The starting design was a 70-residue minibinder that lay against a peptidase from a Gammaproteobacteria bacterium, touching it with both its strands and its helix. All structures and binding effects here are computed, not measured, and may be mistaken.

Target: MQINGPSRQAVRWNLICRVSMLAAYLSMTPLAGAETGSCSNPNLTVSVPSSELRQEVCTAAELALEFLAGLGIQAKYPVRIVVVEQPLHNLTYSAYGCYDSRSDLVTVMSQQIIHKTSPSPKMFYQPLDQTQYRGIIAHEVAHALIQQNSKVLPLPLGTAAQEYLATVTQLSIMPPAIRDYVIGTADVGPWESGDIITGDYMAMAPARFAVKSYLHFRQLPDPAKFVDKLLRSKWYYVNVD

Starting design: MNLKYIKQISPRTTLYLWYDEEEKSWVLRAEYKDSKGNTYYSDKIKISEENAKEILEELKDYIVEIVPYE

Predicted starting complex, target first:
């Protein structure tokens, strides 16, 4: 069916992120002493101010790489990650991190700056602690890996498909007791036959979006088939069927 | 007149949720503004009543605006 809007690209989440990231990039030069390095995994390149922070970022990113590799979404070239010490002017559901497909760059705020600029920051119904910070990193790394494995190039991969896989990754690497709490608190069921998965739902109710996606993913009889469908998605929504 | 739930997610992007009498469905729609102040709207995306209730529970503390139908 034909779409009659002026431009579907104007409603895409990566476009909104790119506008915020463009302003942030001009002010996000690495700190003095920060340098590009690698994790023990050669598929990760990080620019962070300290070796302690590098280890934290590497650990979180490796969890995402491992989970997604198990789904056939493998790194084809290094994922580049920069930690910044200033706010991102971003969407509410991913205000602390962003992936920009044009520059092929993951950018995340340091945990210190998040707490300095957001009183009592929260994610998934909990204070933003080390667990949730790892989740932010994993979420953005998932976007990078999903982009590397897109089957619709040169077209942008659809936003809903990206957020589905990124939030499934985020919940899948979460410690089970914390994940069970998030699922119970969200109090929603999986995506069901006939549903349309949209980035608009994600923006309005990100935790519920994530839980619905995780529960739906866990019920799939053939997850690889659904993942292939998502990697072929070029619209900002996905029909569950 | 339909009741609409509004969430502004960035300076130039606002999301709407309402029951649309013409579509006979709950719908989601995005509003975008460019740097010149022009306004653009996405298509209406029909969603289930169950999905709409999930979003409404999330948005219950947000400002509710009555907007003319269509």
């Amino acid at each position: 069916m034909q779409i009659n809007g002026p431009s579907r690209q104007a409603v895409r989440w990566n476009l909104i992120c790119r506008v915020s990231m463009l302003a942030a990039y001009l002010s996000m030069t690495p700190l003095a002493g920060a340098e590009t390095g690698s994790c023990s995994n050669p598929n990760l390149t990080v620019s962070v101010p300290s070796s302690e922070l590098r280890q934290e970022v590497c650990t979180a990113a490796e969890l995402a790489l491992e989970f997604l590799a198990g789904l056939g979404i493998q790194a084809k070239y290094p994922v580049r990650i920069v930690v910044v010490e200033q706010p991102l002017h971003n969407l509410t559901y991913s205000a602390y991190g962003c992936y920009d497909s044009r520059s092929d760059l993951v950018t995340v705020m340091s945990q210190q700056i998040i707490h300095k600029t957001s009183p009592s920051p929260k994610m998934f119904y909990q204070p933003l602690d080390q667990t949730q910070y790892r989740g932010i990193i994993a979420h953005e790394v998932a976007h990078a890996l999903i982009q590397q494995n897109s089957k619709v190039l040169p077209l942008p991969l659809g936003t809903a498909a990206q957020e589905y896989l990124a939030t499934v990754t985020q919940l899948s690497i979460m410690p089970p007791a914390i994940r069970d709490y998030v699922i119970g608190t969200a109090d929603v069921g999986p995506w069901e036959s006939g549903d349309i998965i949209t980035g608009d739902y994600m923006a309005m109710a990100p935790a519920r979006f994530a839980v619905k996606s995780y529960l739906h993913f866990r019920q799939l009889p053939d997850p690889a088939k659904f993942v292939d469908k998502l990697l072929r998605s070029k619209w900002y929504y996905v029909n569950v069927d | 007149m339909n009741l609409k739930y509004i969430k502004q997610i960035s300076p130039r992007t606002t999301l709407y949720l309402w029951y649309d009498e013409e579509e006979k469905s709950w719908v989601l729609r995005a509003e975008y503004k460019d740097s010149k102040g022009n306004t653009y709207y996405s298509d209406k995306i029909k969603i289930s009543e169950e999905n709409a209730k999930e979003i409404l529970e999330e948005l219950k503390d947000y400002i509710v605006e009555i907007v003319p139908y269509e």

The binder's L15, L17, L28 and I55 gathered around the target's M204, while binder K7 hydrogen-bonded to the target backbone at A203 and M204. From the binder's helix, E54 formed a salt bridge with the target's K212 and a hydrogen bond with its Y201, and E58 paired with its R208. Each trial modified the parent sequence, meaning the best design up to that point, and every swap is in the binder.

The first trial, D43S/N51D/E57G, gave much lower predicted affinity. No reliable pose emerged. Binder N51 had rested against target Y201, and E57 against target R208. Aspartate at 51 would bring negative charge near the target's D195, and glycine tends to destabilize a helix, so either could have contributed.

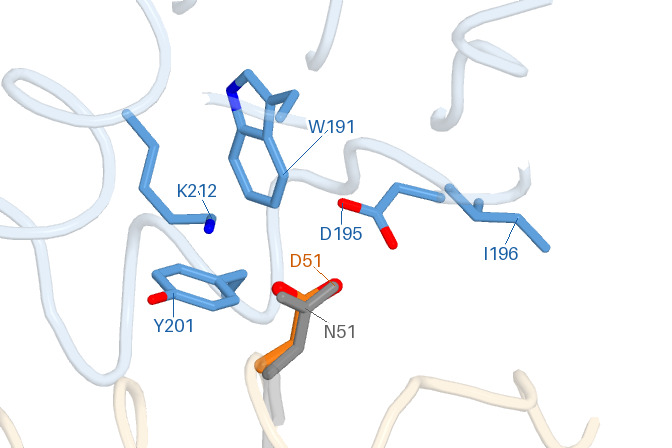
N51D laid onto the parent's pose near target D195, Y201 and K212, with the old side chain gray, the new one orange and target residues blue. Here and below, any dashes link polar atoms that lie close in one sampled model; the description keeps to bonds found in a majority of the models.

Predicted affinity also fell steeply with E50Y/E54D, which left the binder without a convincing placement. Tyrosine removed a like charge near the target's E192, ordinarily a benefit. Aspartate, however, is a carbon shorter than glutamate and may have failed to reach target K212 and Y201.

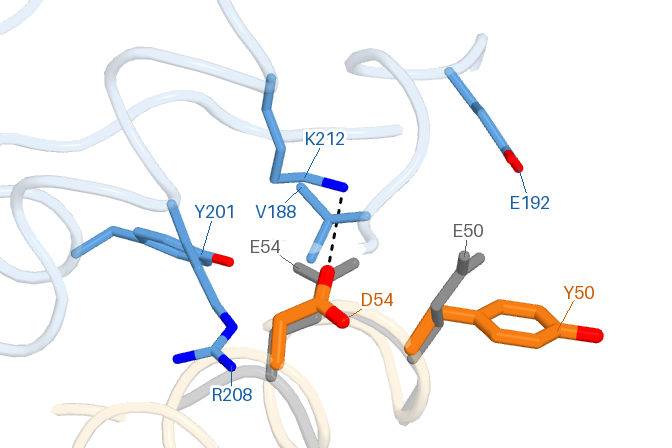
E54D and E50Y beside target E192, Y201 and K212.

L56K, alone, lowered predicted affinity sharply. The model could not place this variant with confidence, although the binder's helical L56 had made no lasting contact with the target. The interface offers no explanation; perhaps the leucine supported the binder's own fold.

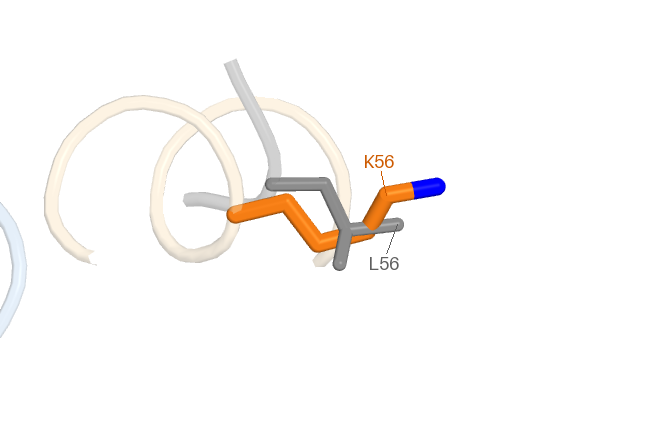
L56K laid onto the parent's pose, with no target residue near enough to draw.

With L15V/S48T, predicted affinity was higher. On the binder's second strand, valine kept leucine's contacts with target D200 and M204 but gave up A203. The loop threonine grazed target G194 and D195, and the pose shifted. Valine's branched side chain suits a strand and may have let the binder settle differently, though neither swap was tested separately. Both entered the parent sequence.

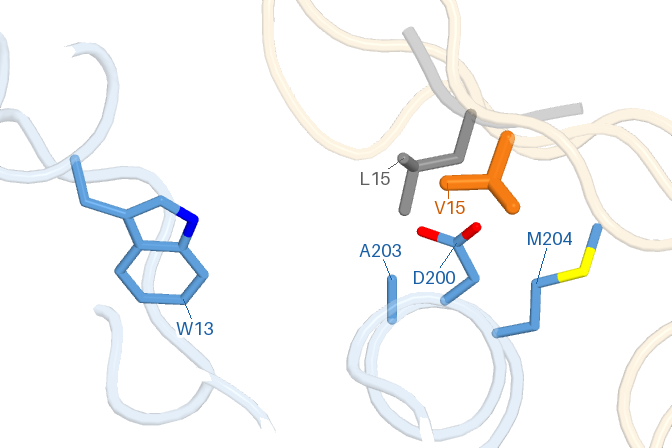
L15V near target D200, A203 and M204.

A30M/E54D came out far lower in predicted affinity. The binder moved, and methionine on its third strand leaned against target D200. D54 still touched target V188 but lost both the K212 salt bridge and the Y201 hydrogen bond. Binder N51 picked up hydrogen bonds to target D195 and K212, apparently too little compensation.

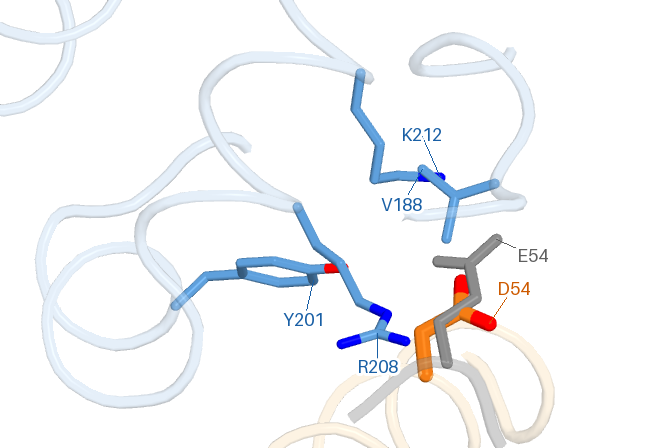
E54D among target V188, Y201, R208 and K212.

The single swap Y16Q produced much higher predicted affinity and was carried forward. Tyrosine and glutamine alike only brushed target M204 from the second strand. The gains came elsewhere: binder Q8 met target Y93, I55 met target A205, and E58 hydrogen-bonded to the backbone of target A207. The effect therefore seems indirect, perhaps because shedding a bulky ring let the binder seat better.

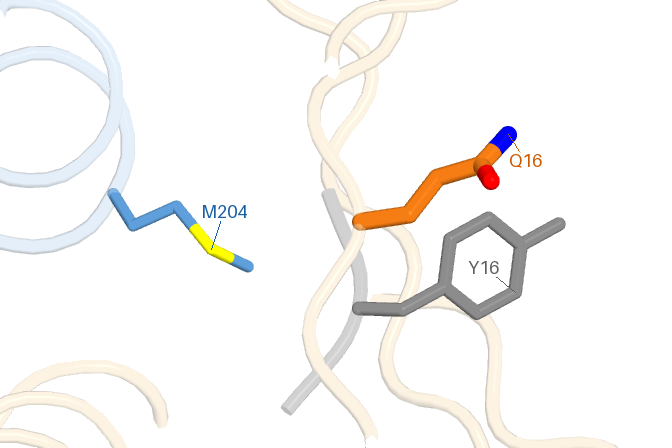
Y16Q beside target M204.

For Y41L/D43S/N51H, predicted affinity rose, and all three swaps joined the parent sequence. Where asparagine had touched only target Y201, histidine also reached W191 and D195, a mixed aromatic and acidic patch that suits a polar ring. Position 41 stayed clear of the target, while S43 now skimmed target R8 instead of Y236. As the pose shifted, binder A30 gained target R12 and I45 gained T198 and D200, while binder V15, L17 and L28 each gave up some packing. Histidine is a plausible contributor, but it was not isolated.

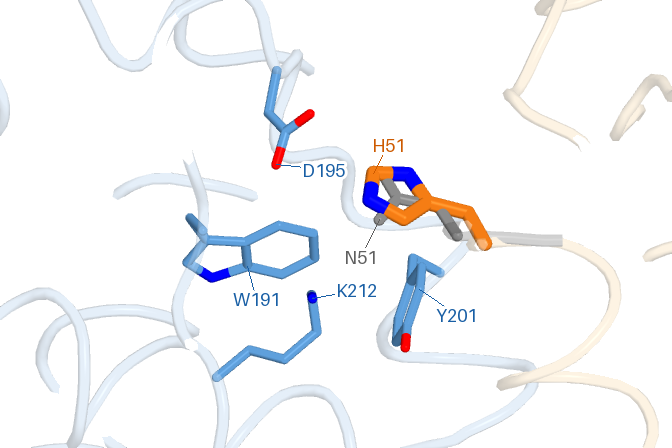
N51H among target W191, D195, Y201 and K212.

Next came L17Y/R29E/E58A, with a large drop in predicted affinity. No dependable pose was found. Binder E58 had lain along target residues 205 to 208, hydrogen-bonding to the backbone and pairing with R208, polar interactions an alanine side chain cannot make. R29E also put an acid near target D200, while L17Y added bulk near target M204.

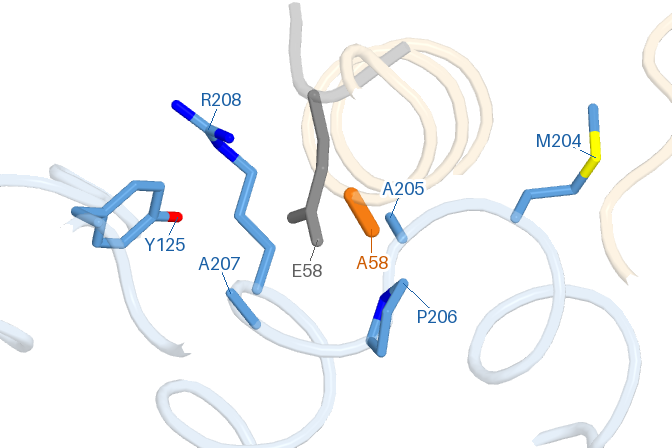
E58A laid onto the parent's pose along target A205, P206, A207 and R208.

K7Y/R29Y/H51L left predicted affinity far below the parent's, and the binder's placement was uncertain. The swaps removed the lysine that bonded to the target backbone at A203 and M204, an arginine on the fringe of target D200, and the histidine ring. Leucine could cover the target's aromatics but has nothing polar to offer its D195.

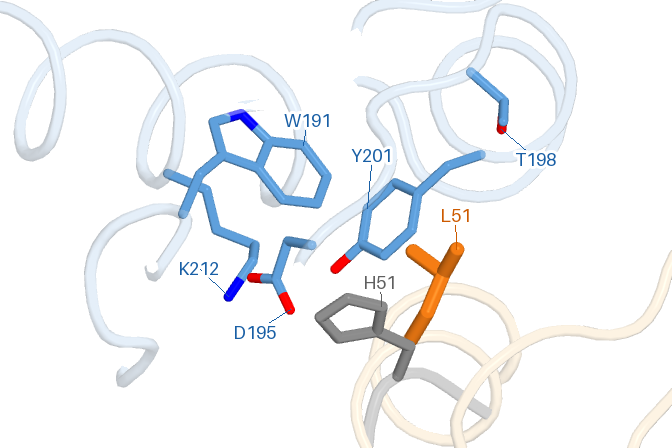
H51L laid onto the parent's pose near target W191, D195 and Y201.

Much lower predicted affinity followed K7E/I9Y/S10I, all on the first strand. Again there was no trustworthy pose. Glutamate cannot donate hydrogen bonds to backbone carbonyls as lysine can, and tyrosine may have been too large where binder I9 met target A203. Binder S10 had made only glancing contact with the target's L15 and Y93.

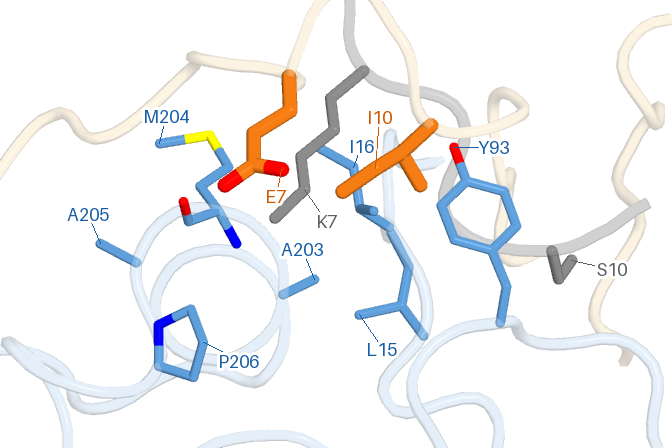
K7E and S10I near target L15, Y93, A203 and M204.

L28A/E54Y/E57N reduced predicted affinity greatly and yielded no settled complex. Alanine shortened the side chain lying against target D200. The other swaps stripped two acids from the helix where it faced the target's basic K212 and R208, and tyrosine could not have replaced the salt bridge.

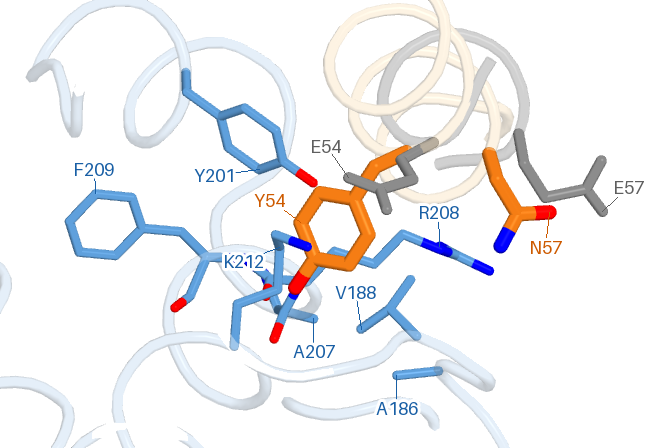
E54Y and E57N laid onto the parent's pose near target Y201, R208 and K212.

In the K7M/R29V trial, predicted affinity was again much lower. The model gave no firm pose. Methionine has roughly lysine's reach but lacks its amino group, which suggests that nonpolar contact with target M204 was not enough. Losing the binder's R29 could also have been responsible.

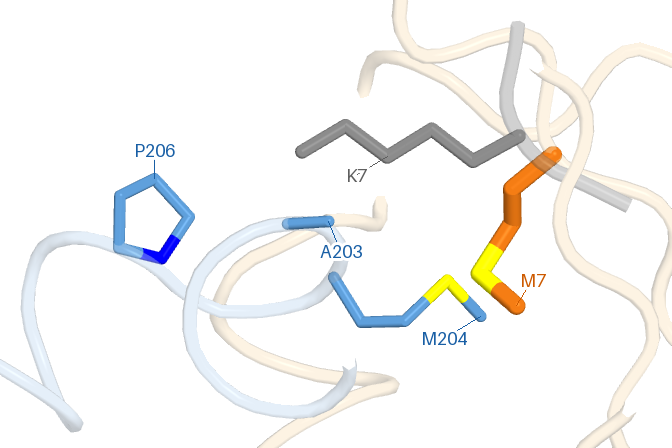
K7M laid onto the parent's pose beside target A203, M204 and P206.

Swapping third-strand neighbours, L28Q/R29E, drove predicted affinity far down. This variant also lacked a credible pose. Glutamine made the contact with target D200 more polar, and glutamate reversed a charge near that same acid. Every replacement of binder R29 so far had accompanied a large predicted loss, but always alongside other swaps.

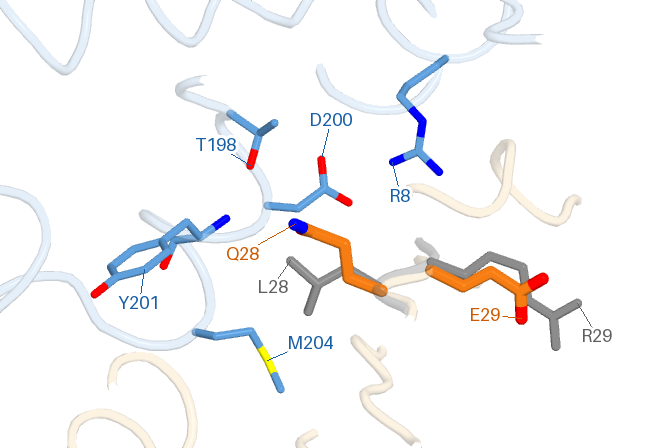
L28Q and R29E laid onto the parent's pose near target D200, Y201 and M204.

E54D/E57K gave substantially lower predicted affinity. Binder K57 kept the contact with target R208 and added a salt bridge and backbone hydrogen bond to target D187, while H51 hydrogen-bonded to target D195. Yet D54 once more lost target K212 and Y201, and binder A30 left target R12. The new bonds apparently could not replace what the longer glutamate had supplied.

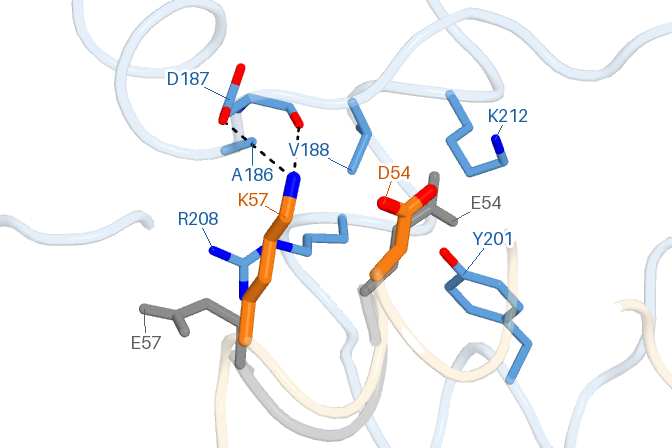
E54D and E57K near target D187, Y201, R208 and K212.

With Y32T/S42A/H51N, predicted affinity dropped markedly. Back as asparagine, position 51 kept only target Y201. Binder T32 no longer reached target V11, and A42 lost target R8. The pose shifted, and a new hydrogen bond from binder S43 to target D200 came with losses at binder A30, I45 and E58. The result fits a useful role for histidine, although all three swaps shed contacts.

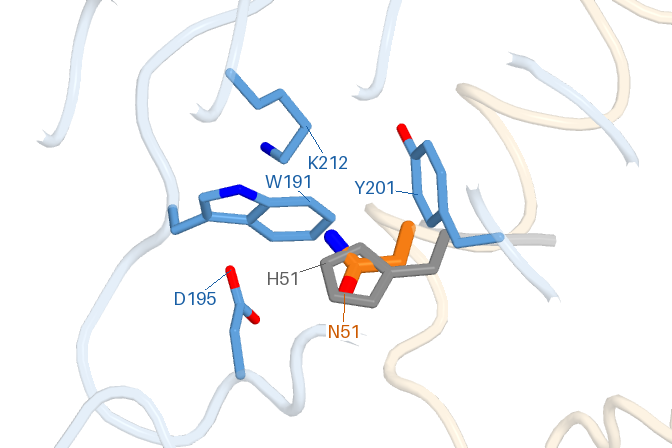
H51N beside target W191, D195, Y201 and K212.

The best design overall carried L15V/Y16Q/Y41L/D43S/S48T/N51H. Its predicted affinity was much higher than the starting design's, and its interface was modelled with confidence.

Final design: MNLKYIKQISPRTTVQLWYDEEEKSWVLRAEYKDSKGNTYLSSKIKITEEHAKEILEELKDYIVEIVPYE

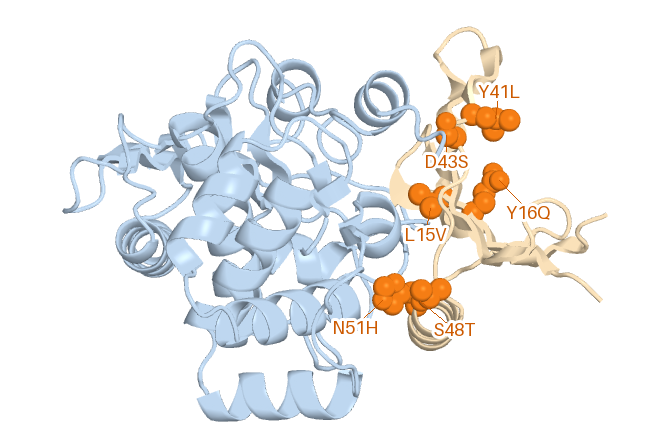
The final complex, with the target pale blue, the binder pale orange and the side chains that differ from the start as orange spheres.

For this target, the predictions favor a helix presenting full-length glutamates at binder positions 54 and 58, the first reaching target K212 and Y201, the second target R208 and the adjoining backbone. They favor a polar ring at binder 51 against target W191, D195 and Y201, and a lysine at binder 7 for the target backbone at A203 and M204. Nonpolar side chains at binder 15, 55 and 59 cover target M204, those at 28 and 45 lie against target D200, and tyrosine at 32 reaches target V11. They disfavor shortening binder E54, removing K7 or E58, and replacing R29, although these lessons all come from combined swaps. The two single swaps lay outside the main contacts: the predictions preferred glutamine to tyrosine at binder 16 and leucine to lysine at 56, so even positions that hardly meet the target deserve care.